# An antibody against the strands of a HotDog domain

The surface this antibody Fv covers on its target, a HotDog ACOT-type domain-containing protein, is made mostly of β-strands, bordered by a helix and loops. It offers backbone groups for hydrogen bonding among hydrophobic and charged side chains.

Target sequence: MNSPLIKYSQIVMPQDANVLNTLFGGQMVSWMDIAAAKAVHRFLKGTPADAALTRAIDAIEFKETVHVGNWVNFESQVTSTGRSSINIQVDAYKETKSVERLLACTARFTFVSVKKSDDGSYLKIEHNKNI

Starting antibody: VH: EVQLVESGGGLIQPGGSLRLSCVVSGFSYIIKEISWIRQAPGKGLEWVSVILSLIYTEYADSVKGRFTISRDSSQNTLYLQMNSLRAEDTAVYYCARELSEEYAWGQGTLVTVSS VL: DIQMTQSPSPLSASVGDRVTITCQASQDIGRDLNWYQQKPGKAPKLLIHDAYIRQAGVPSRFSGSGSGTDFTFTISSLQPEDIATYYCQQDISFLPTFGGGTKVEIK

Predicted structure:
């Protein structure tokens, strides 16, 4: 069994959207980052890491316009790991009123496991965990 | 191919403000760690500020409280807002972006702070 | 804050000489150490990352080694175009620090 699929949902409110009631791309990506962070948090349990920071977001594809009042359902999963890195696939599904989930956005997130140093800054740390 | 172009440098008096811009071209929708680095004339390199993909930022102690790093809503432009400028802030300012196993550097923009 | 101590500085050598620059970190940084070359009036150029991995297009005469706190950068046979200042840089933290630089000159 690979890493577990983590689920997270948001409703699009007027403050999340432009004057045409279309969800801002930046807000979508910010929500996807939270979804990825949930997967990373679960993955790092029992490791020496205190936290993880998002280092990169790539392969971002916006596939469907999302509007105020739509629900967005996020699915995130750890796909690969390095010594301190954790790669997460995040898919965001727009939920239509009655039936179909439509893939609205997809992206790949890279997190780095960290430990808090005595001066409050973060240093990279090996998590030593595989999937 | 990723390219970075800095702008906004110039001559300013002590206590003044400048905003530097770094325009990142290449793949749209790539949000990666990006930094401002400076080099005073005849001196070594100093990492000034970094922003990771979205929110996490760090600053050198010499600029904390005076400088602010940010991105625009499109994520294609990085800013360094420099307030309360001092003579020791005189330097060439580079932006640099982490790309897998390397950093891509811009050509730099000169900031001169003098009376 | 992680201090990077670099030596020698400056350094003079003849064409064809083996040049060695050392870098010491104030704490264990694993292999998170980069080497940069900077020529006058130009932005720094990354030569070596992860202590020993050459960037694409970097000549094989450039090499790096080490881990933990002690690192070495070597030019196996110095060429005239290698006149530059060389910097080590840790990137284990998100605010990296540079060594003081080593200016390499031809005598």
């Amino acid at each position: 069994m690979n890493s577990p699929l983590i689920k997270y949902s948001q409703i699009v409110m007027p403050q999340d959207a432009n004057v045409l009631n279309t969800l801002f791309g930046g807000q979508m990506v910010s929500w996807m980052d939270i979804a990825a962070a949930k997967a990373v948090h679960r993955f790092l349990k029992g490791t020496p890491a205190d936290a993880a920071l998002t280092r990169a977001i790539d392969a971002i594809e916006f596939k469907e316009t999302v509007h105020v009042g739509n629900w967005v359902n996020f699915e995130s999963q750890v796909t690969s790991t390095g010594r301190s890195s954790i790669n997460i696939q995040v898919d965001a599904y727009k939920e239509t009123k009655s039936v179909e989930r439509l893939l609205a956005c997809t992206a790949r997130f890279t997190f780095v496991s960290v430990k808090k140093s005595d001066d409050g800054s973060y240093l990279k740390i090996e998590h030593n965990k595989n999937i | 191919e990723v390219q970075l172009v800095e702008s906004g440098g110039g001559l300013i008096q002590p206590g003044g403000s400048l905003r530097l811009s770094c325009v990142v071209s290449g793949f749209s929708y790539i949000i990666k760690e990006i930094s401002w680095i400076r080099q005073a004339p005849g001196k070594g390199l100093e990492w000034v500020s970094v922003i990771l993909s979205l929110i996490y930022t760090e600053y050198a102690d010499s600029v904390k409280g005076r400088f602010t790093i940010s991105r625009d809503s499109s994520q294609n432009t990085l800013y360094l807002q420099m307030n309360s400028l001092r003579a020791e802030d005189t330097a060439v300012y580079y932006c640099a972006r982490e790309l897998s196993e390397e950093y891509a550097w811009g050509q730099g923009t000169l900031v001169t702070v003098s009376s | 804050d992680i201090q990077m101590t670099q030596s020698p500085s400056p350094l003079s050598a003849s064409v064809g000489d083996r040049v060695t620059i050392t870098c010491q970190a104030s704490q264990d940084i694993g292999r998170d150490l980069n080497w940069y070359q900077q020529k006058p009036g130009k932005a720094p150029k990354l030569l070596i990352h992860d202590a020993y991995i050459r960037q694409a297009g970097v000549p094989s005469r450039f090499s790096g080694s080490g881990s933990g706190t002690d690192f070495t950068f070597t030019i196996s046979s110095l060429q005239p175009e290698d006149i530059a200042t060389y910097y080590c840089q840790q990137d284990i933290s998100f605010l990296p620090t540079f060594g003081g630089g080593t200016k390499v000159e031809i005598k």

Residues are numbered sequentially along each chain, without an antibody numbering scheme. All structures here are models, and every effect on binding is computed from them rather than measured.

At the start, heavy-chain CDR-H1 and CDR-H2 lie along target L53 to I60, while light-chain CDR-L3 meets target Y122 to K124 and nearby hydrophobic residues. Each mutant is made from, and compared with, the best design so far, called the reference.

## CDR-L3 and the heavy-chain loops along the strand

Q: What does light-chain D91T+F94Y do in CDR-L3?

A: Computed binding goes down sharply. In the reference, light-chain D91 hydrogen-bonds through its backbone to target K124, and F94 rests among target L53, V112, V114, Y122 and K124. The mutant cannot be placed reliably. A hydroxyl may suit that largely hydrophobic patch poorly, but either replacement could be responsible.

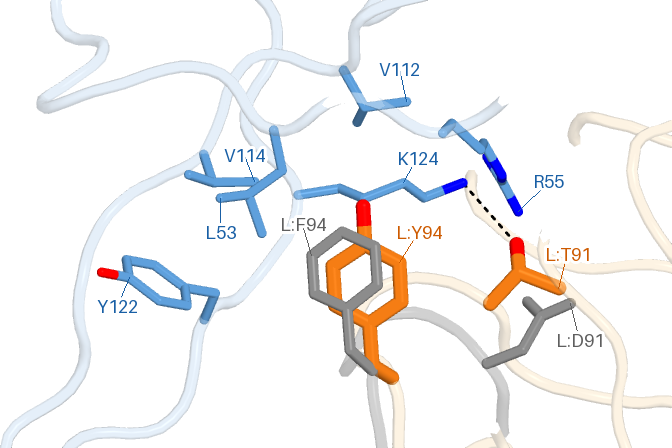
Light-chain D91T+F94Y near target L53, V112, V114, Y122 and K124, with old side chains gray, new ones orange and target residues blue. The close-ups each come from a single predicted structure, whose polar contacts are dashed; the description keeps to bonds found in a majority of the models.

Q: How does heavy-chain K32H, in CDR-H1, compare?

A: The modelled interaction is about the same, and the reference stays. Histidine touches target A56 just as lysine does, suggesting that this contact needs no long, charged side chain.

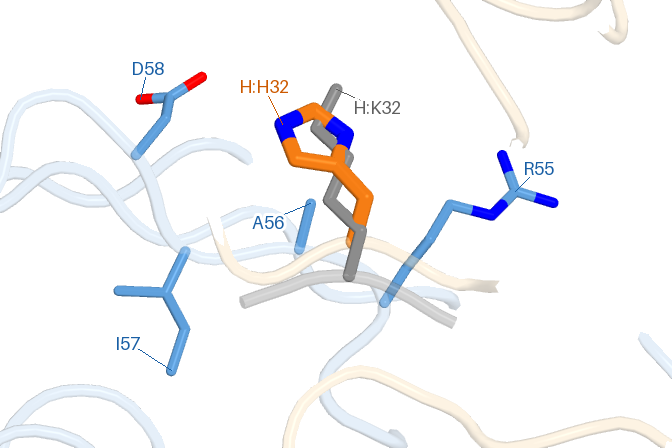
Heavy-chain K32H beside target R55, A56, I57 and D58.

Q: What about heavy-chain S53D, in CDR-H2?

A: This mutant is expected to be a much weaker binder. The serine hydrogen-bonds to the backbone of target T54 and sits against T54, A56 and I57. Aspartate yields no dependable binding geometry, perhaps because it forces bulk and charge against the strand.

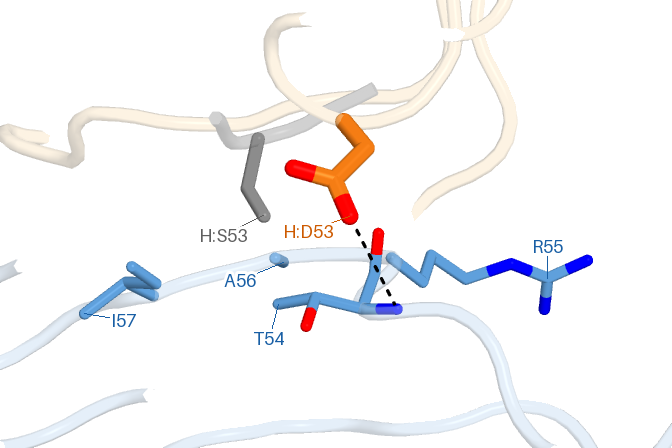
Heavy-chain S53D with target T54 through I57.

Q: And heavy-chain S53L + light-chain S93N?

A: The modelled interaction gets far weaker, with no trustworthy arrangement of the complex. Leucine is larger than serine and lacks its hydroxyl for bonding to target T54. Light-chain S93 only grazes target Y122 and L123, so heavy-chain crowding seems the likelier cause, though it is not isolated.

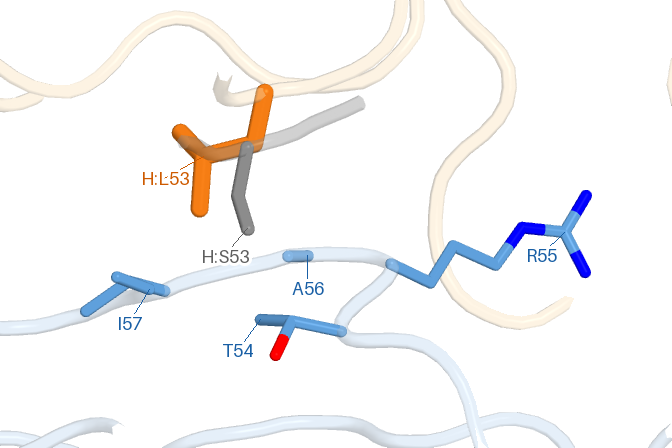
Heavy-chain S53L alongside target T54 through I57.

Q: What follows from heavy-chain I31Y, in CDR-H1?

A: Computed binding goes up, and this mutant becomes the reference. Like isoleucine, tyrosine makes a backbone-to-backbone hydrogen bond with target I57 and leans on I57 and I60, which its ring may cover better. Nearby, heavy-chain S53 gains a backbone-to-backbone bond with target T54 and contact with R55, while heavy-chain I30 leaves target D58.

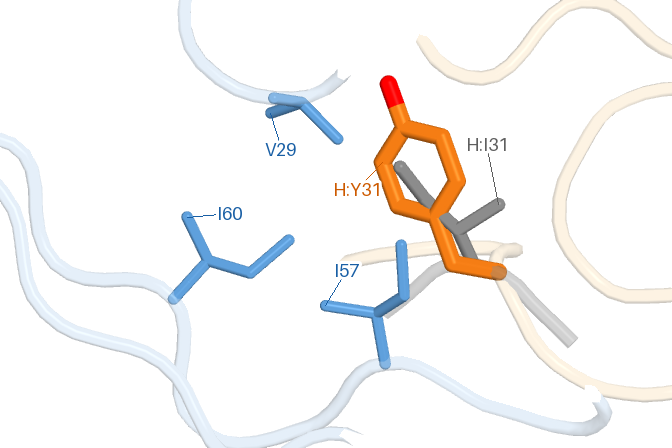
Heavy-chain I31Y near target V29, I57 and I60.

Q: With that tyrosine in place, what does heavy-chain K32Q do?

A: The modelled interaction gets weaker. In this reference, the lysine touches target A56 and also forms a salt bridge with target D58. Neutral glutamine merely brushes the strand, so losing the charge pair plausibly explains the cost. That bridge is absent from the starting design, where histidine makes little difference.

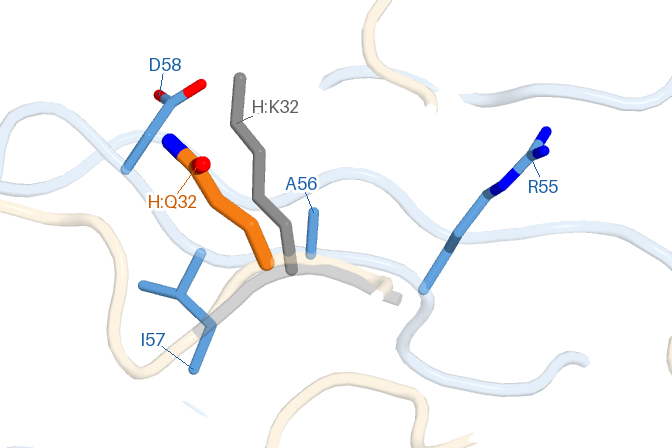
Heavy-chain K32Q beside target R55 through D58.

## The helix edge and the CDR-L3 patch

Q: How does heavy-chain Y29N+L54F, spanning CDR-H1 and CDR-H2, fare?

A: Computed binding holds roughly level, and neither replacement is kept. Heavy-chain position 29 has no persistent contact in either design, while phenylalanine preserves leucine's contacts with target I57 and helix residue D33. Heavy-chain S53 trades some packing for hydrogen bonds to the target backbone.

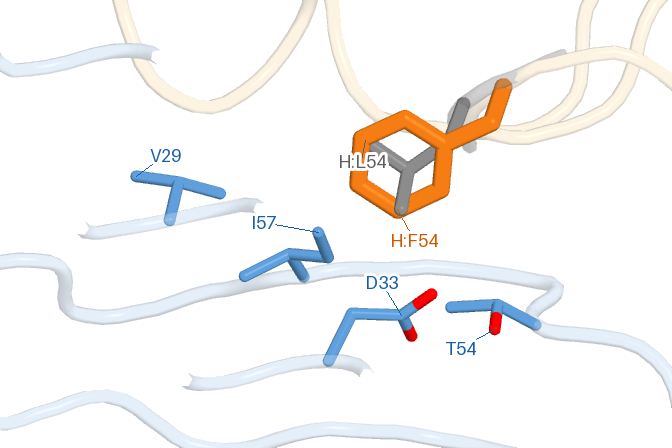
Heavy-chain L54F among target V29, D33, T54 and I57.

Q: What happens with light-chain I92L+S93T?

A: A far weaker binder is expected. Light-chain I92 lies against target L123 and pairs its backbone with target K124, whereas light-chain S93 hardly engages. Isoleucine's β-branching may support that extended backbone, but the mutant's placement is too uncertain to confirm this.

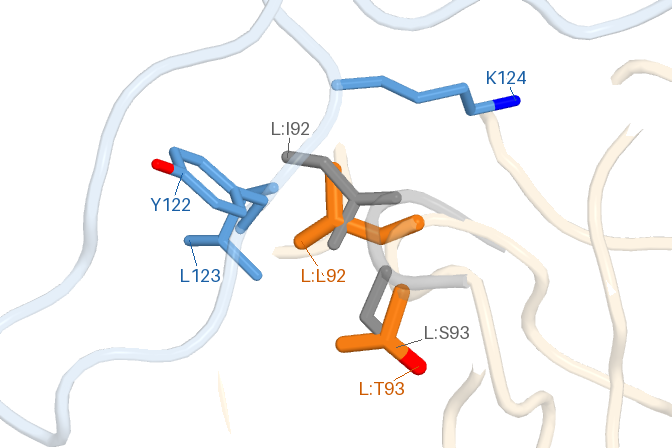
Light-chain I92L+S93T beside target Y122, L123 and K124.

Q: What does light-chain F94W do on its own?

A: Computed binding drops steeply, and the antibody finds no convincing position. Phenylalanine already fits among target L53, V112, V114, Y122 and K124, so the larger indole probably exceeds the available room.

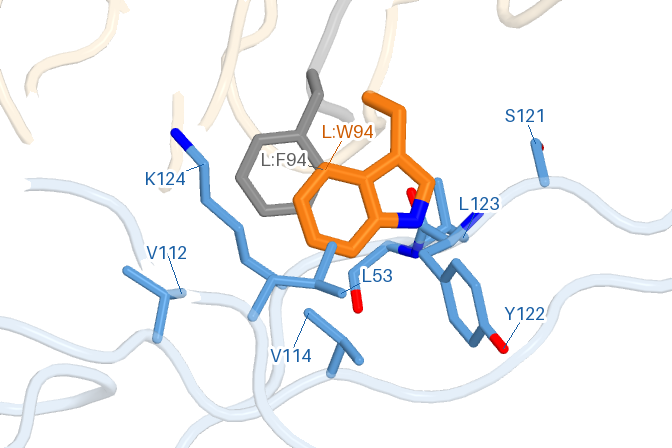
Light-chain F94W laid onto the reference's pose, with target L53, V112, V114, Y122 and K124.

Q: Where does heavy-chain L54Y + light-chain S93Q lead?

A: To a weaker modelled interaction. Tyrosine keeps contact with target I57 but loses D33, while glutamine reaches target L123. Heavy-chain S53 also loses its backbone pairing with target T54, although another hydrogen bond replaces it. Since the mutant with phenylalanine at heavy-chain 54 holds level, the added hydroxyl is a suspect, but glutamine cannot be cleared.

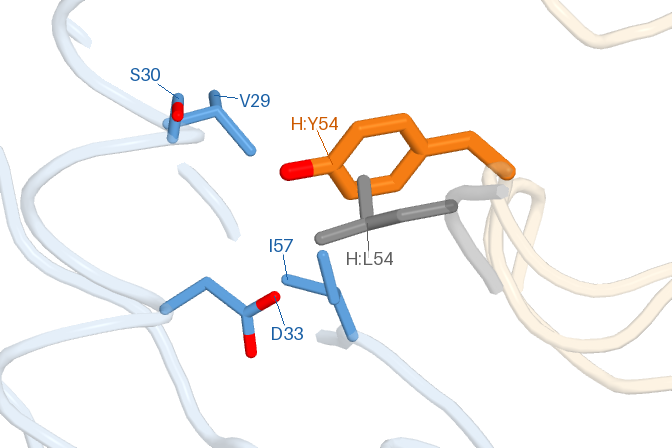
Heavy-chain L54Y near target V29, S30, D33 and I57.

## CDR-H2 and the backbone contacts

Q: What is the effect of heavy-chain E58I, in CDR-H2?

A: The mutant is expected to bind much more weakly. The glutamate has no lasting target contact, and the isoleucine version cannot be positioned with confidence. The contacts do not explain this result.

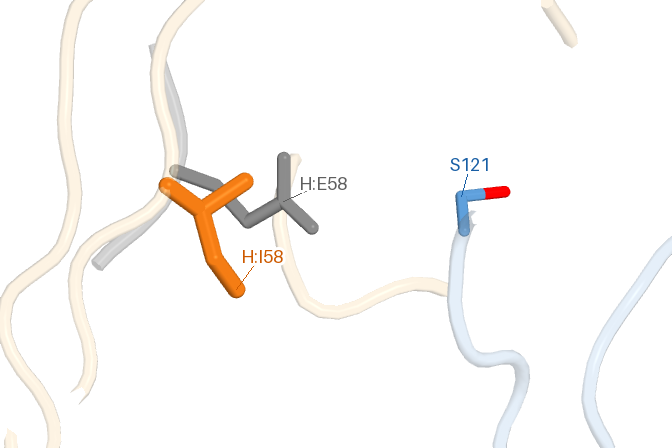
Heavy-chain E58I with target S121.

Q: How about heavy-chain S53G + light-chain D91S?

A: The modelled interaction gets stronger, and both replacements enter the reference. Glycine gives up serine's packing but pairs its backbone with both target T54 and R55. Heavy-chain L52 shifts from target L53 to R55, and heavy-chain L54 gains target S30. Light-chain S91 retains the backbone bond to target K124. Glycine may let the loop settle closer, though the credit cannot be divided between the two replacements.

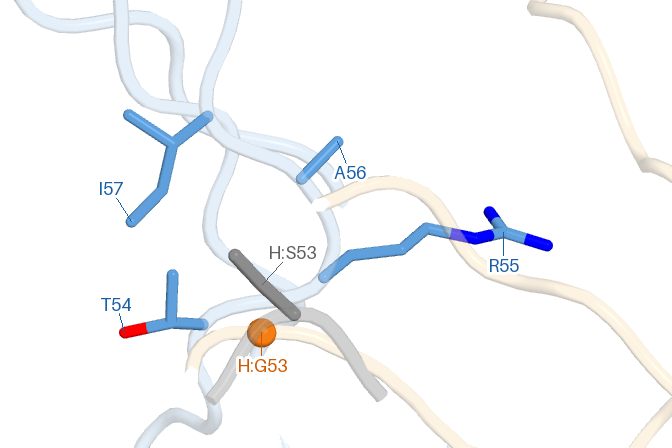
Heavy-chain S53G along target T54 through I57.

Q: What comes of heavy-chain Y31H+E33L, both in CDR-H1?

A: Computed binding falls a long way, leaving no reliable picture of the complex. Histidine offers less hydrophobic surface than tyrosine to target I57 and I60, and leucine cannot reproduce glutamate's salt bridge with target R55. Either loss could matter.

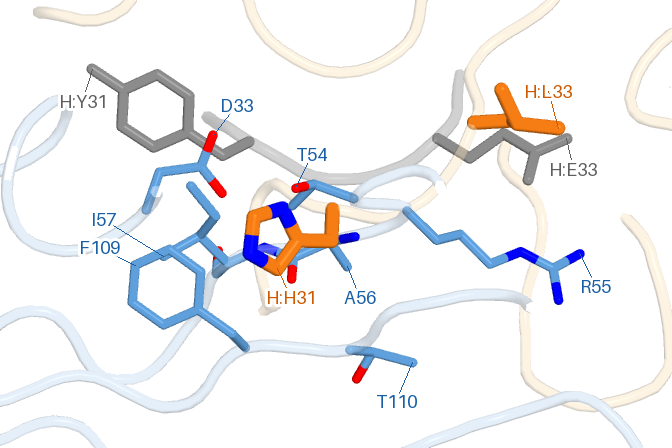
Heavy-chain Y31H+E33L laid onto the reference's pose, with target D33, T54 through I57, F109 and T110.

Q: How does the complex respond to light-chain S91P?

A: Its modelled interaction gets weaker. Proline keeps serine's backbone hydrogen bond to target K124, so the contacts give no reason. Its ring might constrain CDR-L3 unfavorably.

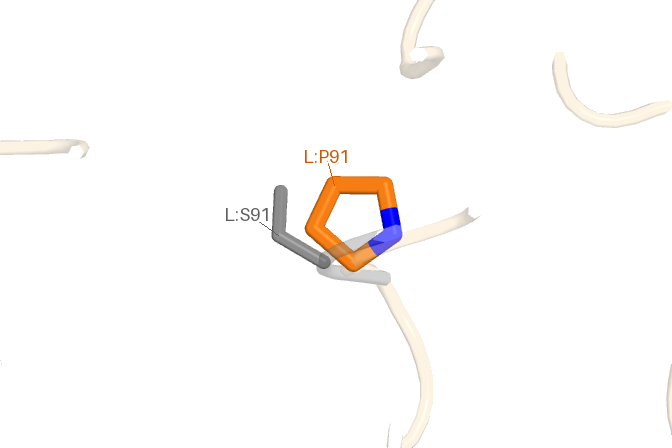
Light-chain S91P, with no target residue close enough to be drawn.

## Side chains across the strands and the loop at target R83

Q: What does heavy-chain K32Q+L52M do?

A: It is expected to be a stronger binder and becomes the reference. Flexible methionine reaches both target L53 and R55, where leucine touches only R55. Glutamine gives up lysine's packing against target A56 and D58, but this reference has no salt bridge there to lose, which may make the replacement cheaper than before. Light-chain R31 and I92 also gain contacts with target R83 and K124, respectively. Methionine is a plausible source of the gain, though it is not tested alone.

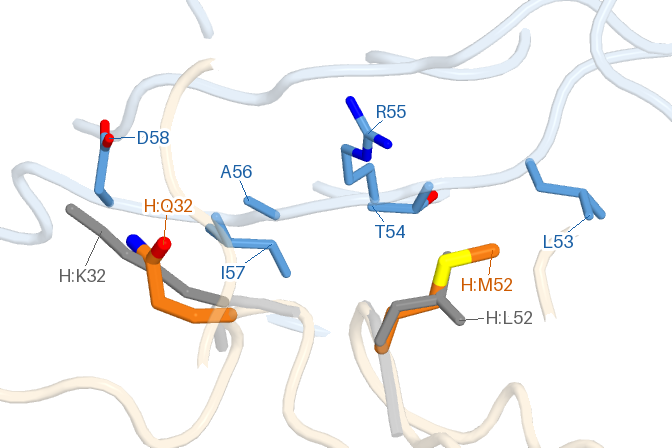
Heavy-chain K32Q+L52M along target L53 through D58.

Q: And light-chain S93T+F94L?

A: Computed binding is essentially unchanged, so the reference stands. Threonine, like serine, only skims the target. Leucine retains target Y122 but loses phenylalanine's other contacts, suggesting that this patch tolerates a smaller occupant more readily than a larger one. Threonine's acceptance here also hints that I92L is the costly half of light-chain I92L+S93T.

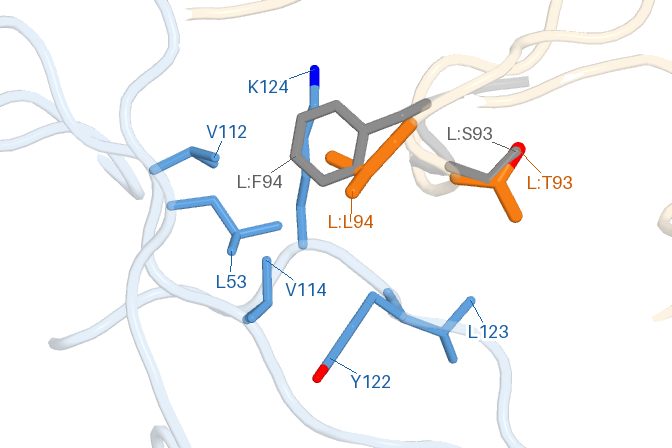
Light-chain S93T+F94L near target L53, V112, V114 and Y122 through K124.

Q: What results from heavy-chain E33D + light-chain D50N, the latter in CDR-L2?

A: The modelled interaction gets much weaker. The shorter aspartate keeps the salt bridge with target R55 but loses glutamate's packing against it. Asparagine turns a salt bridge with target R83 into a hydrogen bond, and light-chain R31 no longer rests against that arginine. Both reach and charge may matter, but this pair cannot separate them.

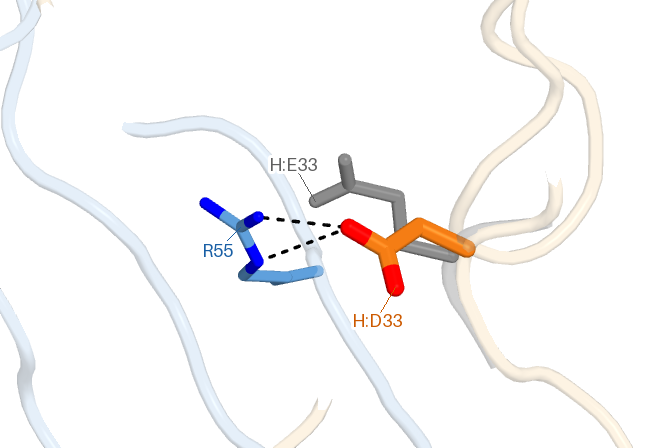
Heavy-chain E33D beside target R55.

## The whole interface

The best design carries heavy-chain I31Y+K32Q+L52M+S53G and light-chain D91S. It is expected to be a far stronger binder than the start, with moderate confidence in its modelled interface.

Final antibody: VH: EVQLVESGGGLIQPGGSLRLSCVVSGFSYIYQEISWIRQAPGKGLEWVSVIMGLIYTEYADSVKGRFTISRDSSQNTLYLQMNSLRAEDTAVYYCARELSEEYAWGQGTLVTVSS VL: DIQMTQSPSPLSASVGDRVTITCQASQDIGRDLNWYQQKPGKAPKLLIHDAYIRQAGVPSRFSGSGSGTDFTFTISSLQPEDIATYYCQQSISFLPTFGGGTKVEIK

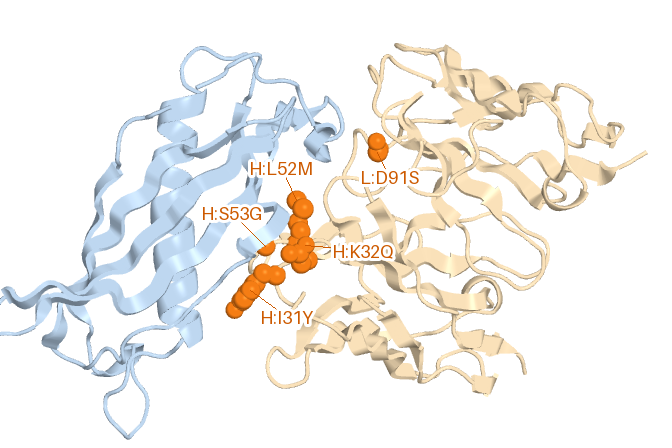
The final complex, with the target pale blue, the antibody pale orange and side chains that differ from the start as orange spheres.

The predictions favor a binder that pairs its backbone with the target's strands: heavy-chain 31 with target I57, heavy-chain 53 with target R55, and light-chain 92 with target K124. The preferred residues there are tyrosine, glycine and isoleucine, respectively.

Around those bonds, they favor hydrophobic cover. Heavy-chain M52 and Y56 lie over target L53, leucine or phenylalanine at heavy-chain 54 meets the helix edge, and phenylalanine or leucine at light-chain 94 meets target Y122. Acidic residues answer the arginines, with heavy-chain E33 and E98 facing target R55, and light-chain D32 and D50 facing target R83.

They argue against bulk or negative charge at heavy-chain 53, rings larger than phenylalanine's at light-chain 94, proline at light-chain 91, isoleucine at heavy-chain 58, and shortening or neutralizing the arginines' partners. Preferences drawn from paired replacements are less certain than those from single ones.